Target, the gamma-glutamylcyclotransferase AIG2-like domain-containing protein from Thioalkalivibrio: MAEYLFVYGTLLGEAPDPTVNRVVRQFCEDAGAATVAGRLYRLGWYPGLVPGRGDGSGRISGRLLRVRAPKQCWPVLDAYEGCDPEAPGRSEFVRRKLKVSPASGNADIDAWTYVYTGPLSRGEPIDRWPT

Starting minibinder, 94 residues: NILKKLAKDKEFKEEIIKLFKKLMGFDDDADAYILLAFYDEEEDAAVFYIRIKADEEEKKYPIYSIYLKKKDGIIYLTIRARDGEELAKKKIKV

The site on the target includes D17 to R22, the aromatic pair W45 and Y46, a helix running from P75 to E81, and the stretch from G82 to F93. The binder faces it with three strands and nearby loops. All structures and effects on binding here are a model's predictions, not measurements.

The first trial is F38W. In the binder's first strand, F38 rests against the target's T19 and V76. Does the mutation weaken the interaction? Yes, it is predicted to weaken it greatly. The variant cannot be placed reliably, perhaps because tryptophan's double ring is too bulky here.

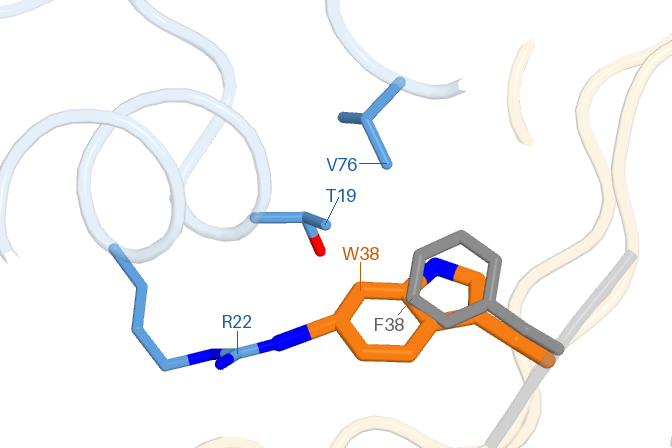
F38W beside the target's T19, R22 and V76, with the old side chain gray, the new one orange and target residues blue. The close-ups each come from a single predicted structure, whose polar contacts are dashed; the description keeps to bonds found in a majority of the models.

Y49S changes a second-strand tyrosine that hydrogen-bonds to the target's D17 and packs against D17 and A79. What is the consequence for binding? Sharply reduced predicted binding. No dependable complex emerges; serine keeps a hydroxyl but probably lacks the reach and packing surface of the ring.

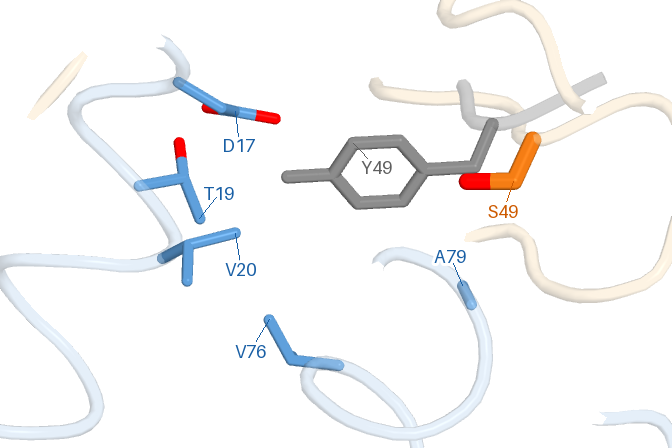
Y49S near the target's D17, V76 and A79.

Y49R replaces the same tyrosine, which touches the target's D17 and A79. Does it weaken binding? Yes, severely, in the prediction. The placement is again uncertain. Arginine could in principle pair with D17, so the shape of tyrosine seems to matter as well as its polarity.

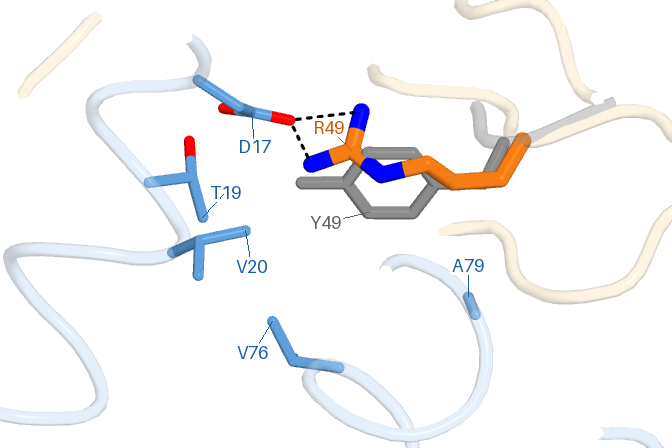
Y49R near the target's D17, V76 and A79.

E58R reverses the charge of a binder loop residue lying against the target's P119. Is binding enhanced? No, predicted binding is essentially unaltered. Arginine only grazes P119, and the binder's Y33 loses its hydrogen bond to the target's D84. The sign of the charge here appears to matter little.

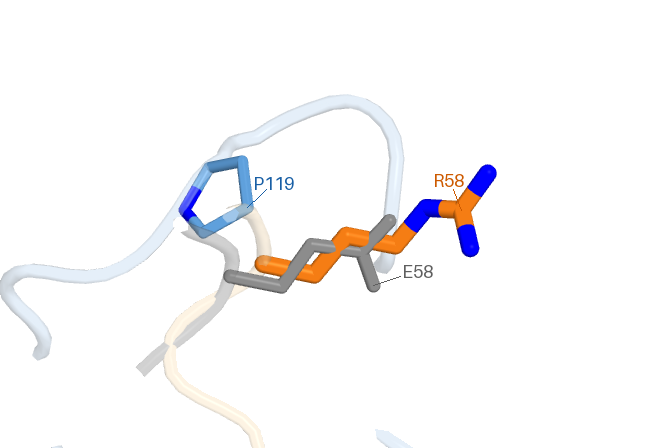
E58R beside the target's P119.

R82F alters a binder loop arginine that packs against the target's W45, Y46 and Y80, hydrogen-bonds to the Y80 backbone and forms a salt bridge with E81. True or false: this makes a weaker binder? True, it is predicted to be weaker. Its position on the target becomes doubtful. Phenylalanine might suit the aromatic neighbors, but it can make neither polar link.

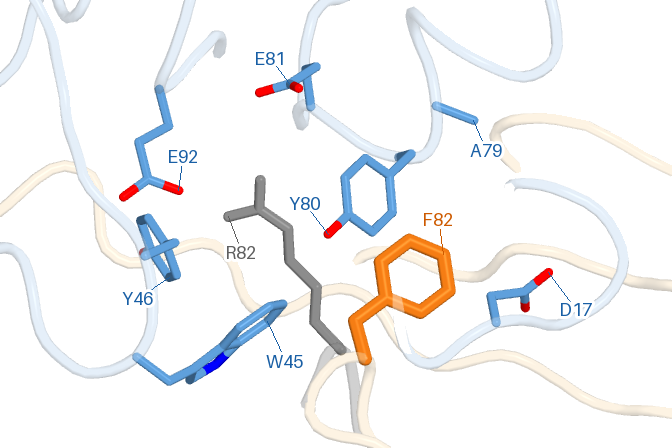
R82F among the target's W45, Y46, Y80 and E81.

E42L, Y49L and G84S come together. The binder's loop residue E42 packs on the target's R22, pairs with R25 and hydrogen-bonds to Q26; Y49 holds D17 and A79; and loop residue G84 skims P16. Is this an upgrade or a downgrade? A large predicted downgrade. No trustworthy arrangement is found. Losing Y49 could suffice, given the earlier trials, but the three effects cannot be separated.

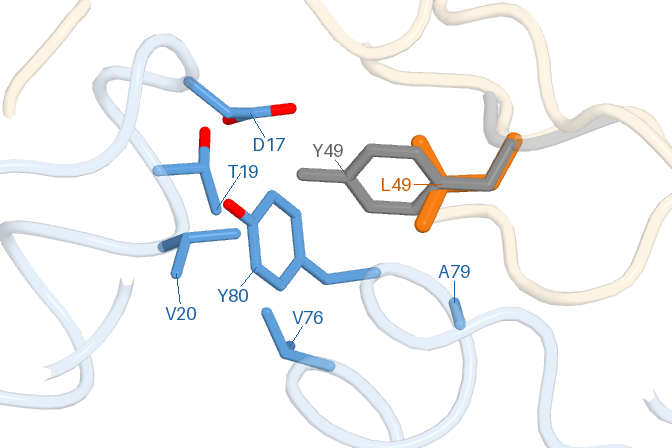
Y49L near the target's D17, A79 and Y80, with the variant laid onto the earlier design's pose.

I63M changes a third-strand isoleucine that sits against the target's G82. Does it weaken the interaction? No, the modelled interaction tightens, and I63M enters the running best. Methionine packs against the target's Y80, which its longer, flexible chain probably reaches more easily. The binder's R51 gains a hydrogen bond to the target's R90 backbone but loses its salt bridge to D84. Binder K59 also gains packing on G118, while D40 stops packing on R22.

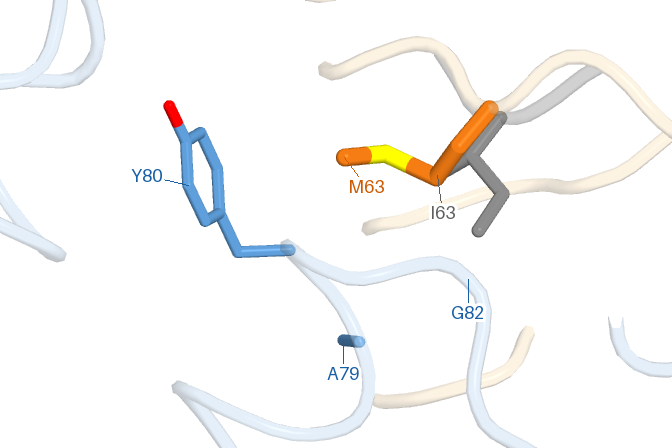
I63M near the target's A79, Y80 and G82.

L36M replaces a first-strand leucine nestled against the target's P75 and V76. What happens to binding? It is predicted to fall. Methionine touches the same pair, while the binder's K59 slips off the target's G118. The contacts explain little, though branched leucine may fit this patch more snugly.

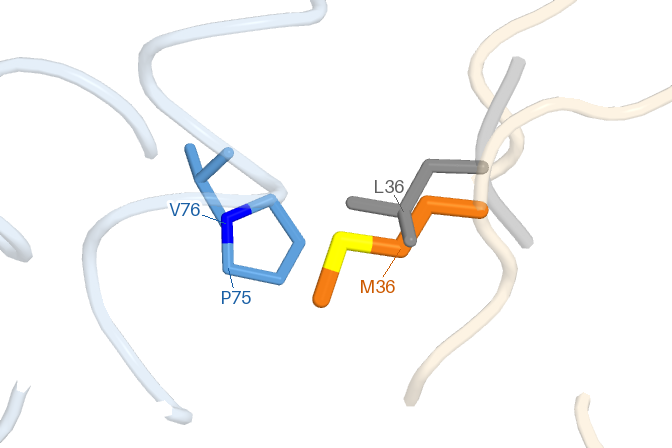
L36M beside the target's P75 and V76.

The next trial combines Y49Q, K59E and R82K. Binder Y49 contacts the target's D17 and A79, loop residue K59 hydrogen-bonds to T117 and packs on G118, and R82 engages W45, Y80 and E81. Does the combination weaken binding? Yes, predicted binding drops steeply. The complex cannot be modelled with confidence. Two positions already found sensitive change at once, so no single mutation can be blamed.

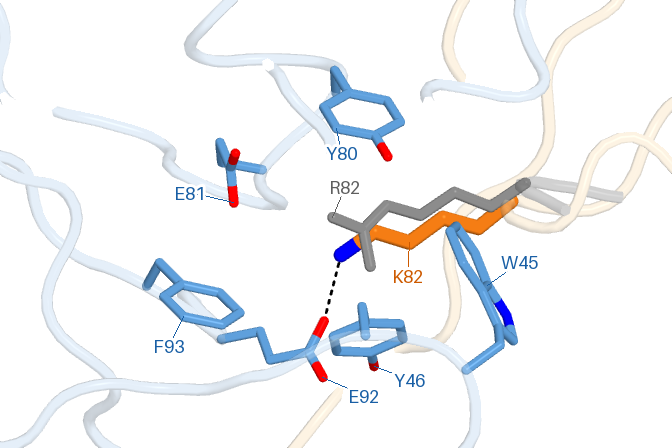
R82K among the target's W45, Y46, Y80 and E81.

Y67F removes the hydroxyl from a third-strand tyrosine that hydrogen-bonds to the target's D17 and T19 and packs against D17 and P18. Is binding enhanced? No, it is predicted to diminish. Phenylalanine merely brushes D17 and T19, and the binder's D31, Y33 and R51 lose contacts with the target's R90. This position seems to need a hydrogen-bonding tip.

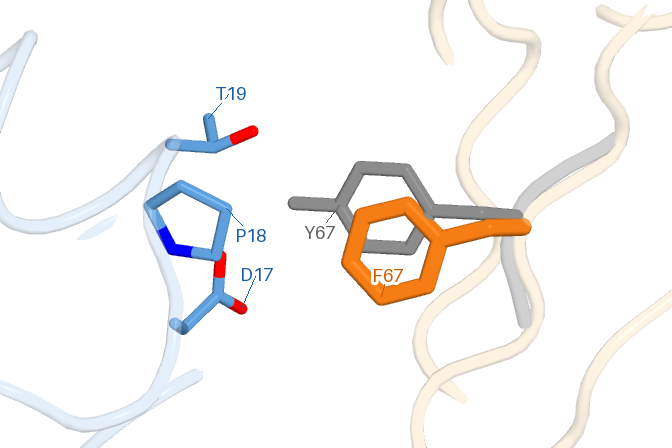
Y67F beside the target's D17, P18 and T19.

Y61L swaps a binder loop tyrosine that leans on the target's R90. True or false: the binder becomes weaker? False; its predicted binding barely shifts, and the running best stands. Leucine finds no lasting partner. The binder's D31 and Y33 lose R90, L35 loses D84, and K53 approaches the like-charged R90, while M63 gains the target's A79. The ring appears dispensable, though it is unclear why these losses cost so little.

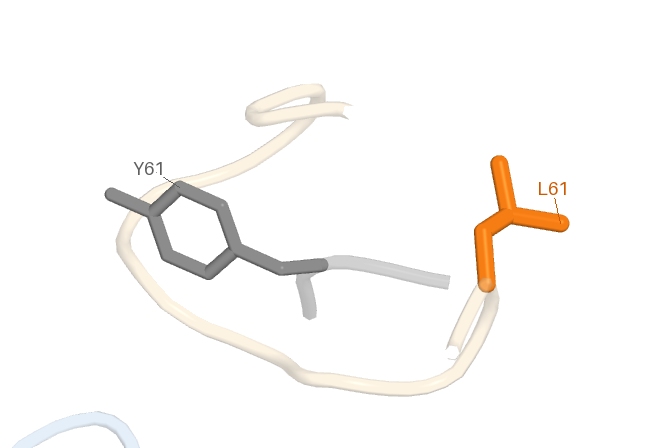
Y61L, with the old binder laid onto the new pose and no target residue close enough to draw.

E58L returns to the loop glutamate resting on the target's P119. Is it an upgrade or a downgrade? A predicted upgrade, so E58L joins I63M in the running best. Leucine makes only glancing contact with the target's P119 and R122, which does not account for the gain. An uncharged side chain may suit this edge better than either glutamate or arginine.

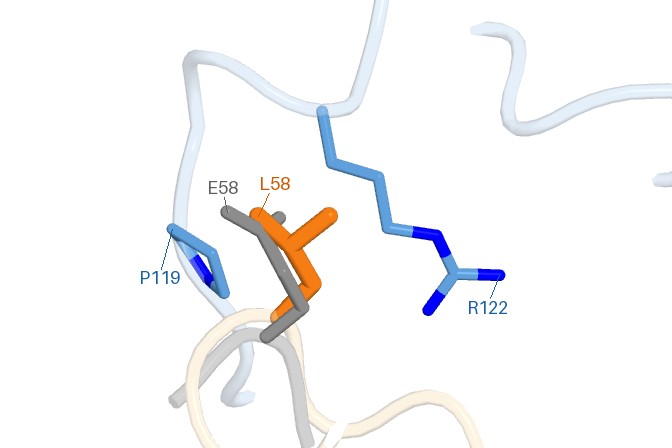
E58L near the target's P119 and R122.

Y67L replaces the tyrosine that contacts the target's D17, P18 and T19. Does it weaken the interaction? Yes, the computed interaction is weaker. Leucine makes no steady contact, and the binder's R51 and K59 lose links to the target's G82 and G118. New salt bridges, from binder E43 to target R22 and binder R82 to target E92, apparently do not compensate. Like phenylalanine, leucine offers no hydrogen bond.

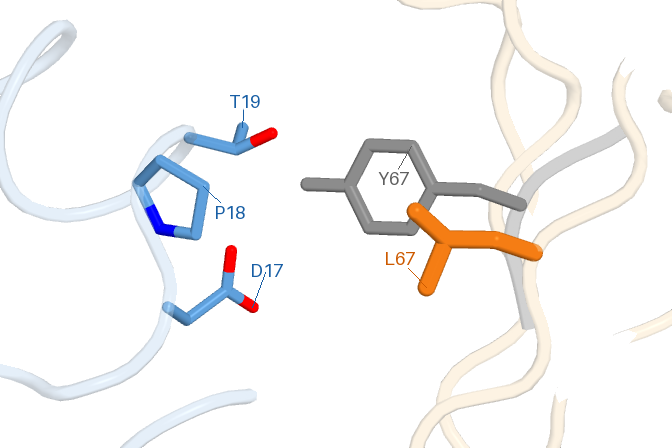
Y67L beside the target's D17, P18 and T19.

G84E adds an acidic side chain where the binder's loop just skims the target's P16. How does binding respond? Predicted binding is reduced. Glutamate stays at the fringe of P16, while the binder's S65 and R82 gain hydrogen bonds to the target's D17 and the E81 backbone. These contacts do not explain the decline; the loop may need glycine's flexibility.

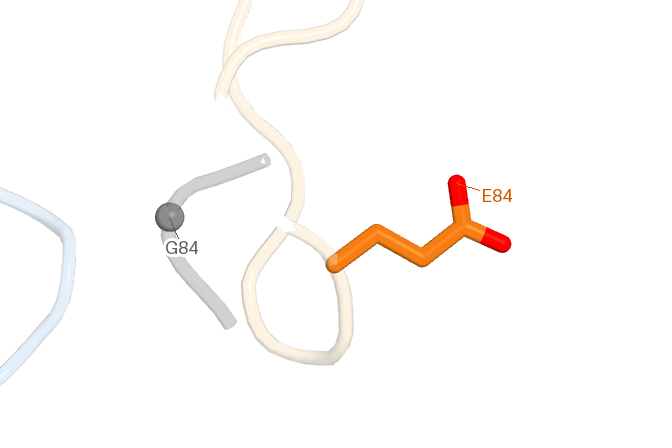
G84E, with the old binder laid onto the new pose and no target residue near enough to draw.

R51Q, K59D and Y67R are tried together. In the binder's second strand, R51 hydrogen-bonds to the backbone of the target's G82 and R90; K59 holds T117 and G118; and Y67 contacts D17, P18 and T19. Does the combination weaken binding? No, it strengthens predicted binding greatly, and all three enter the running best.

Q51 keeps both backbone bonds and adds another hydrogen bond to the target's R90. R67 forms a salt bridge with D17 and hydrogen-bonds to T19. D59 only brushes G89 and R90, but the binder's neighboring K60 leaves the target's R122 to pack on R90 and bond to the P88 and G89 backbone. Less positive charge near R90 and a charged partner for D17 plausibly help, though no mutation can be credited alone.

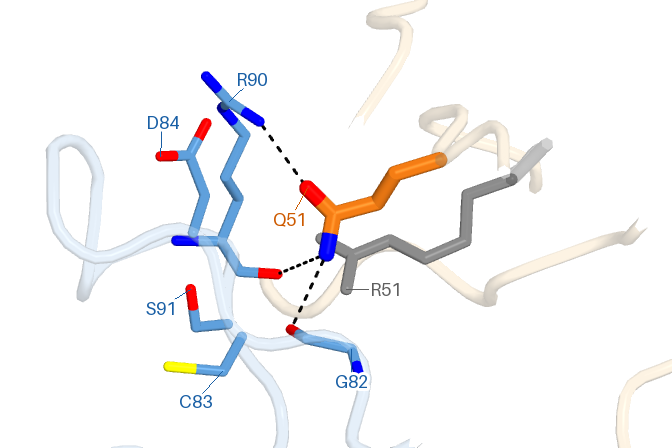
R51Q near the target's G82, D84 and R90.

Another trial combines Q51S, Y61E and R82Y. Binder Q51 bonds to the target's G82 and R90, Y61 packs on R90 and shares a backbone hydrogen bond with it, and R82 engages W45, Y80 and E81. Is binding enhanced? No, it is predicted to be much diminished. No convincing complex forms. Serine may be too short and tyrosine cannot replace arginine's salt bridge, but their separate effects are unknown.

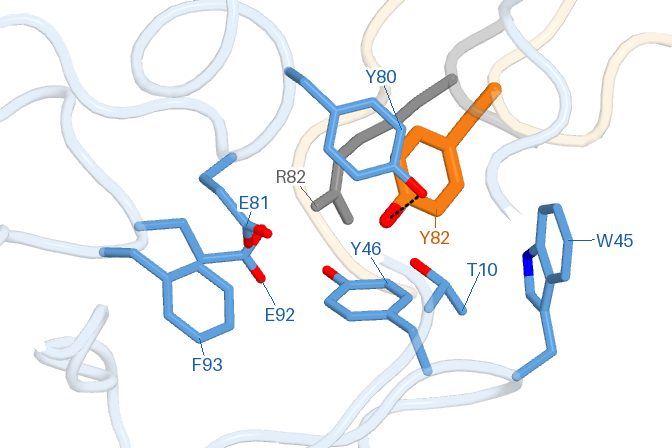
R82Y among the target's W45, Y80 and E81.

L36G, F38H and D40E all alter the binder's first strand. L36 packs on the target's P75 and V76, F38 rests on T19, and D40 hydrogen-bonds to T19 and pairs with R22. True or false: this makes a weaker binder? True, far weaker by prediction. The binder has no reliable placement. Together the mutations probably strip hydrophobic packing, loosen the strand and displace its acidic group.

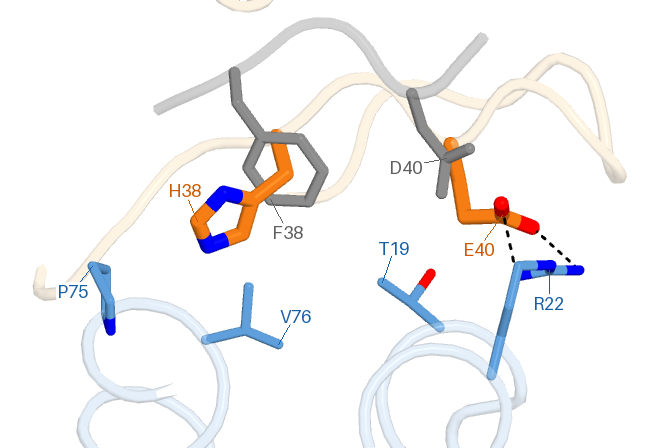
D40E and F38H near the target's T19, R22 and V76.

The best design overall carries R51Q, E58L, K59D, I63M and Y67R. Its interface is confidently modelled, and it is predicted to bind far better than the start.

Its sequence: NILKKLAKDKEFKEEIIKLFKKLMGFDDDADAYILLAFYDEEEDAAVFYIQIKADEELDKYPMYSIRLKKKDGIIYLTIRARDGEELAKKKIKV

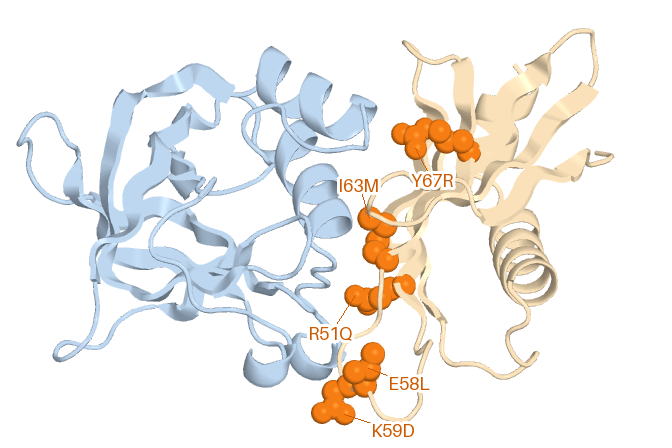
The final complex, with the target pale blue, the binder pale orange and side chains that differ from the start as orange spheres.

The predictions favor a hydrophobic center with well-matched polar groups around it. On the binder, that means leucine at 36 against the target's P75 and V76, phenylalanine at 38 against T19, and methionine at 63 against Y80. The target's D17 is best served by tyrosine at binder position 49 and a long hydrogen-bond donor at 67, arginine in the best design. Binder D40 pairs with the target's R22, and binder R82 packs on W45 and Y80 while pairing with E81. Around the target's R90, the favored arrangement has binder Q51, K60 and the backbone at 61 supplying hydrogen bonds, with L58 and D59 nearby.

The predictions disfavor replacing the binder's Y49 or R82, putting tryptophan at 38 or methionine at 36, leaving 67 nonpolar, and exchanging the glycine at 84 for glutamate.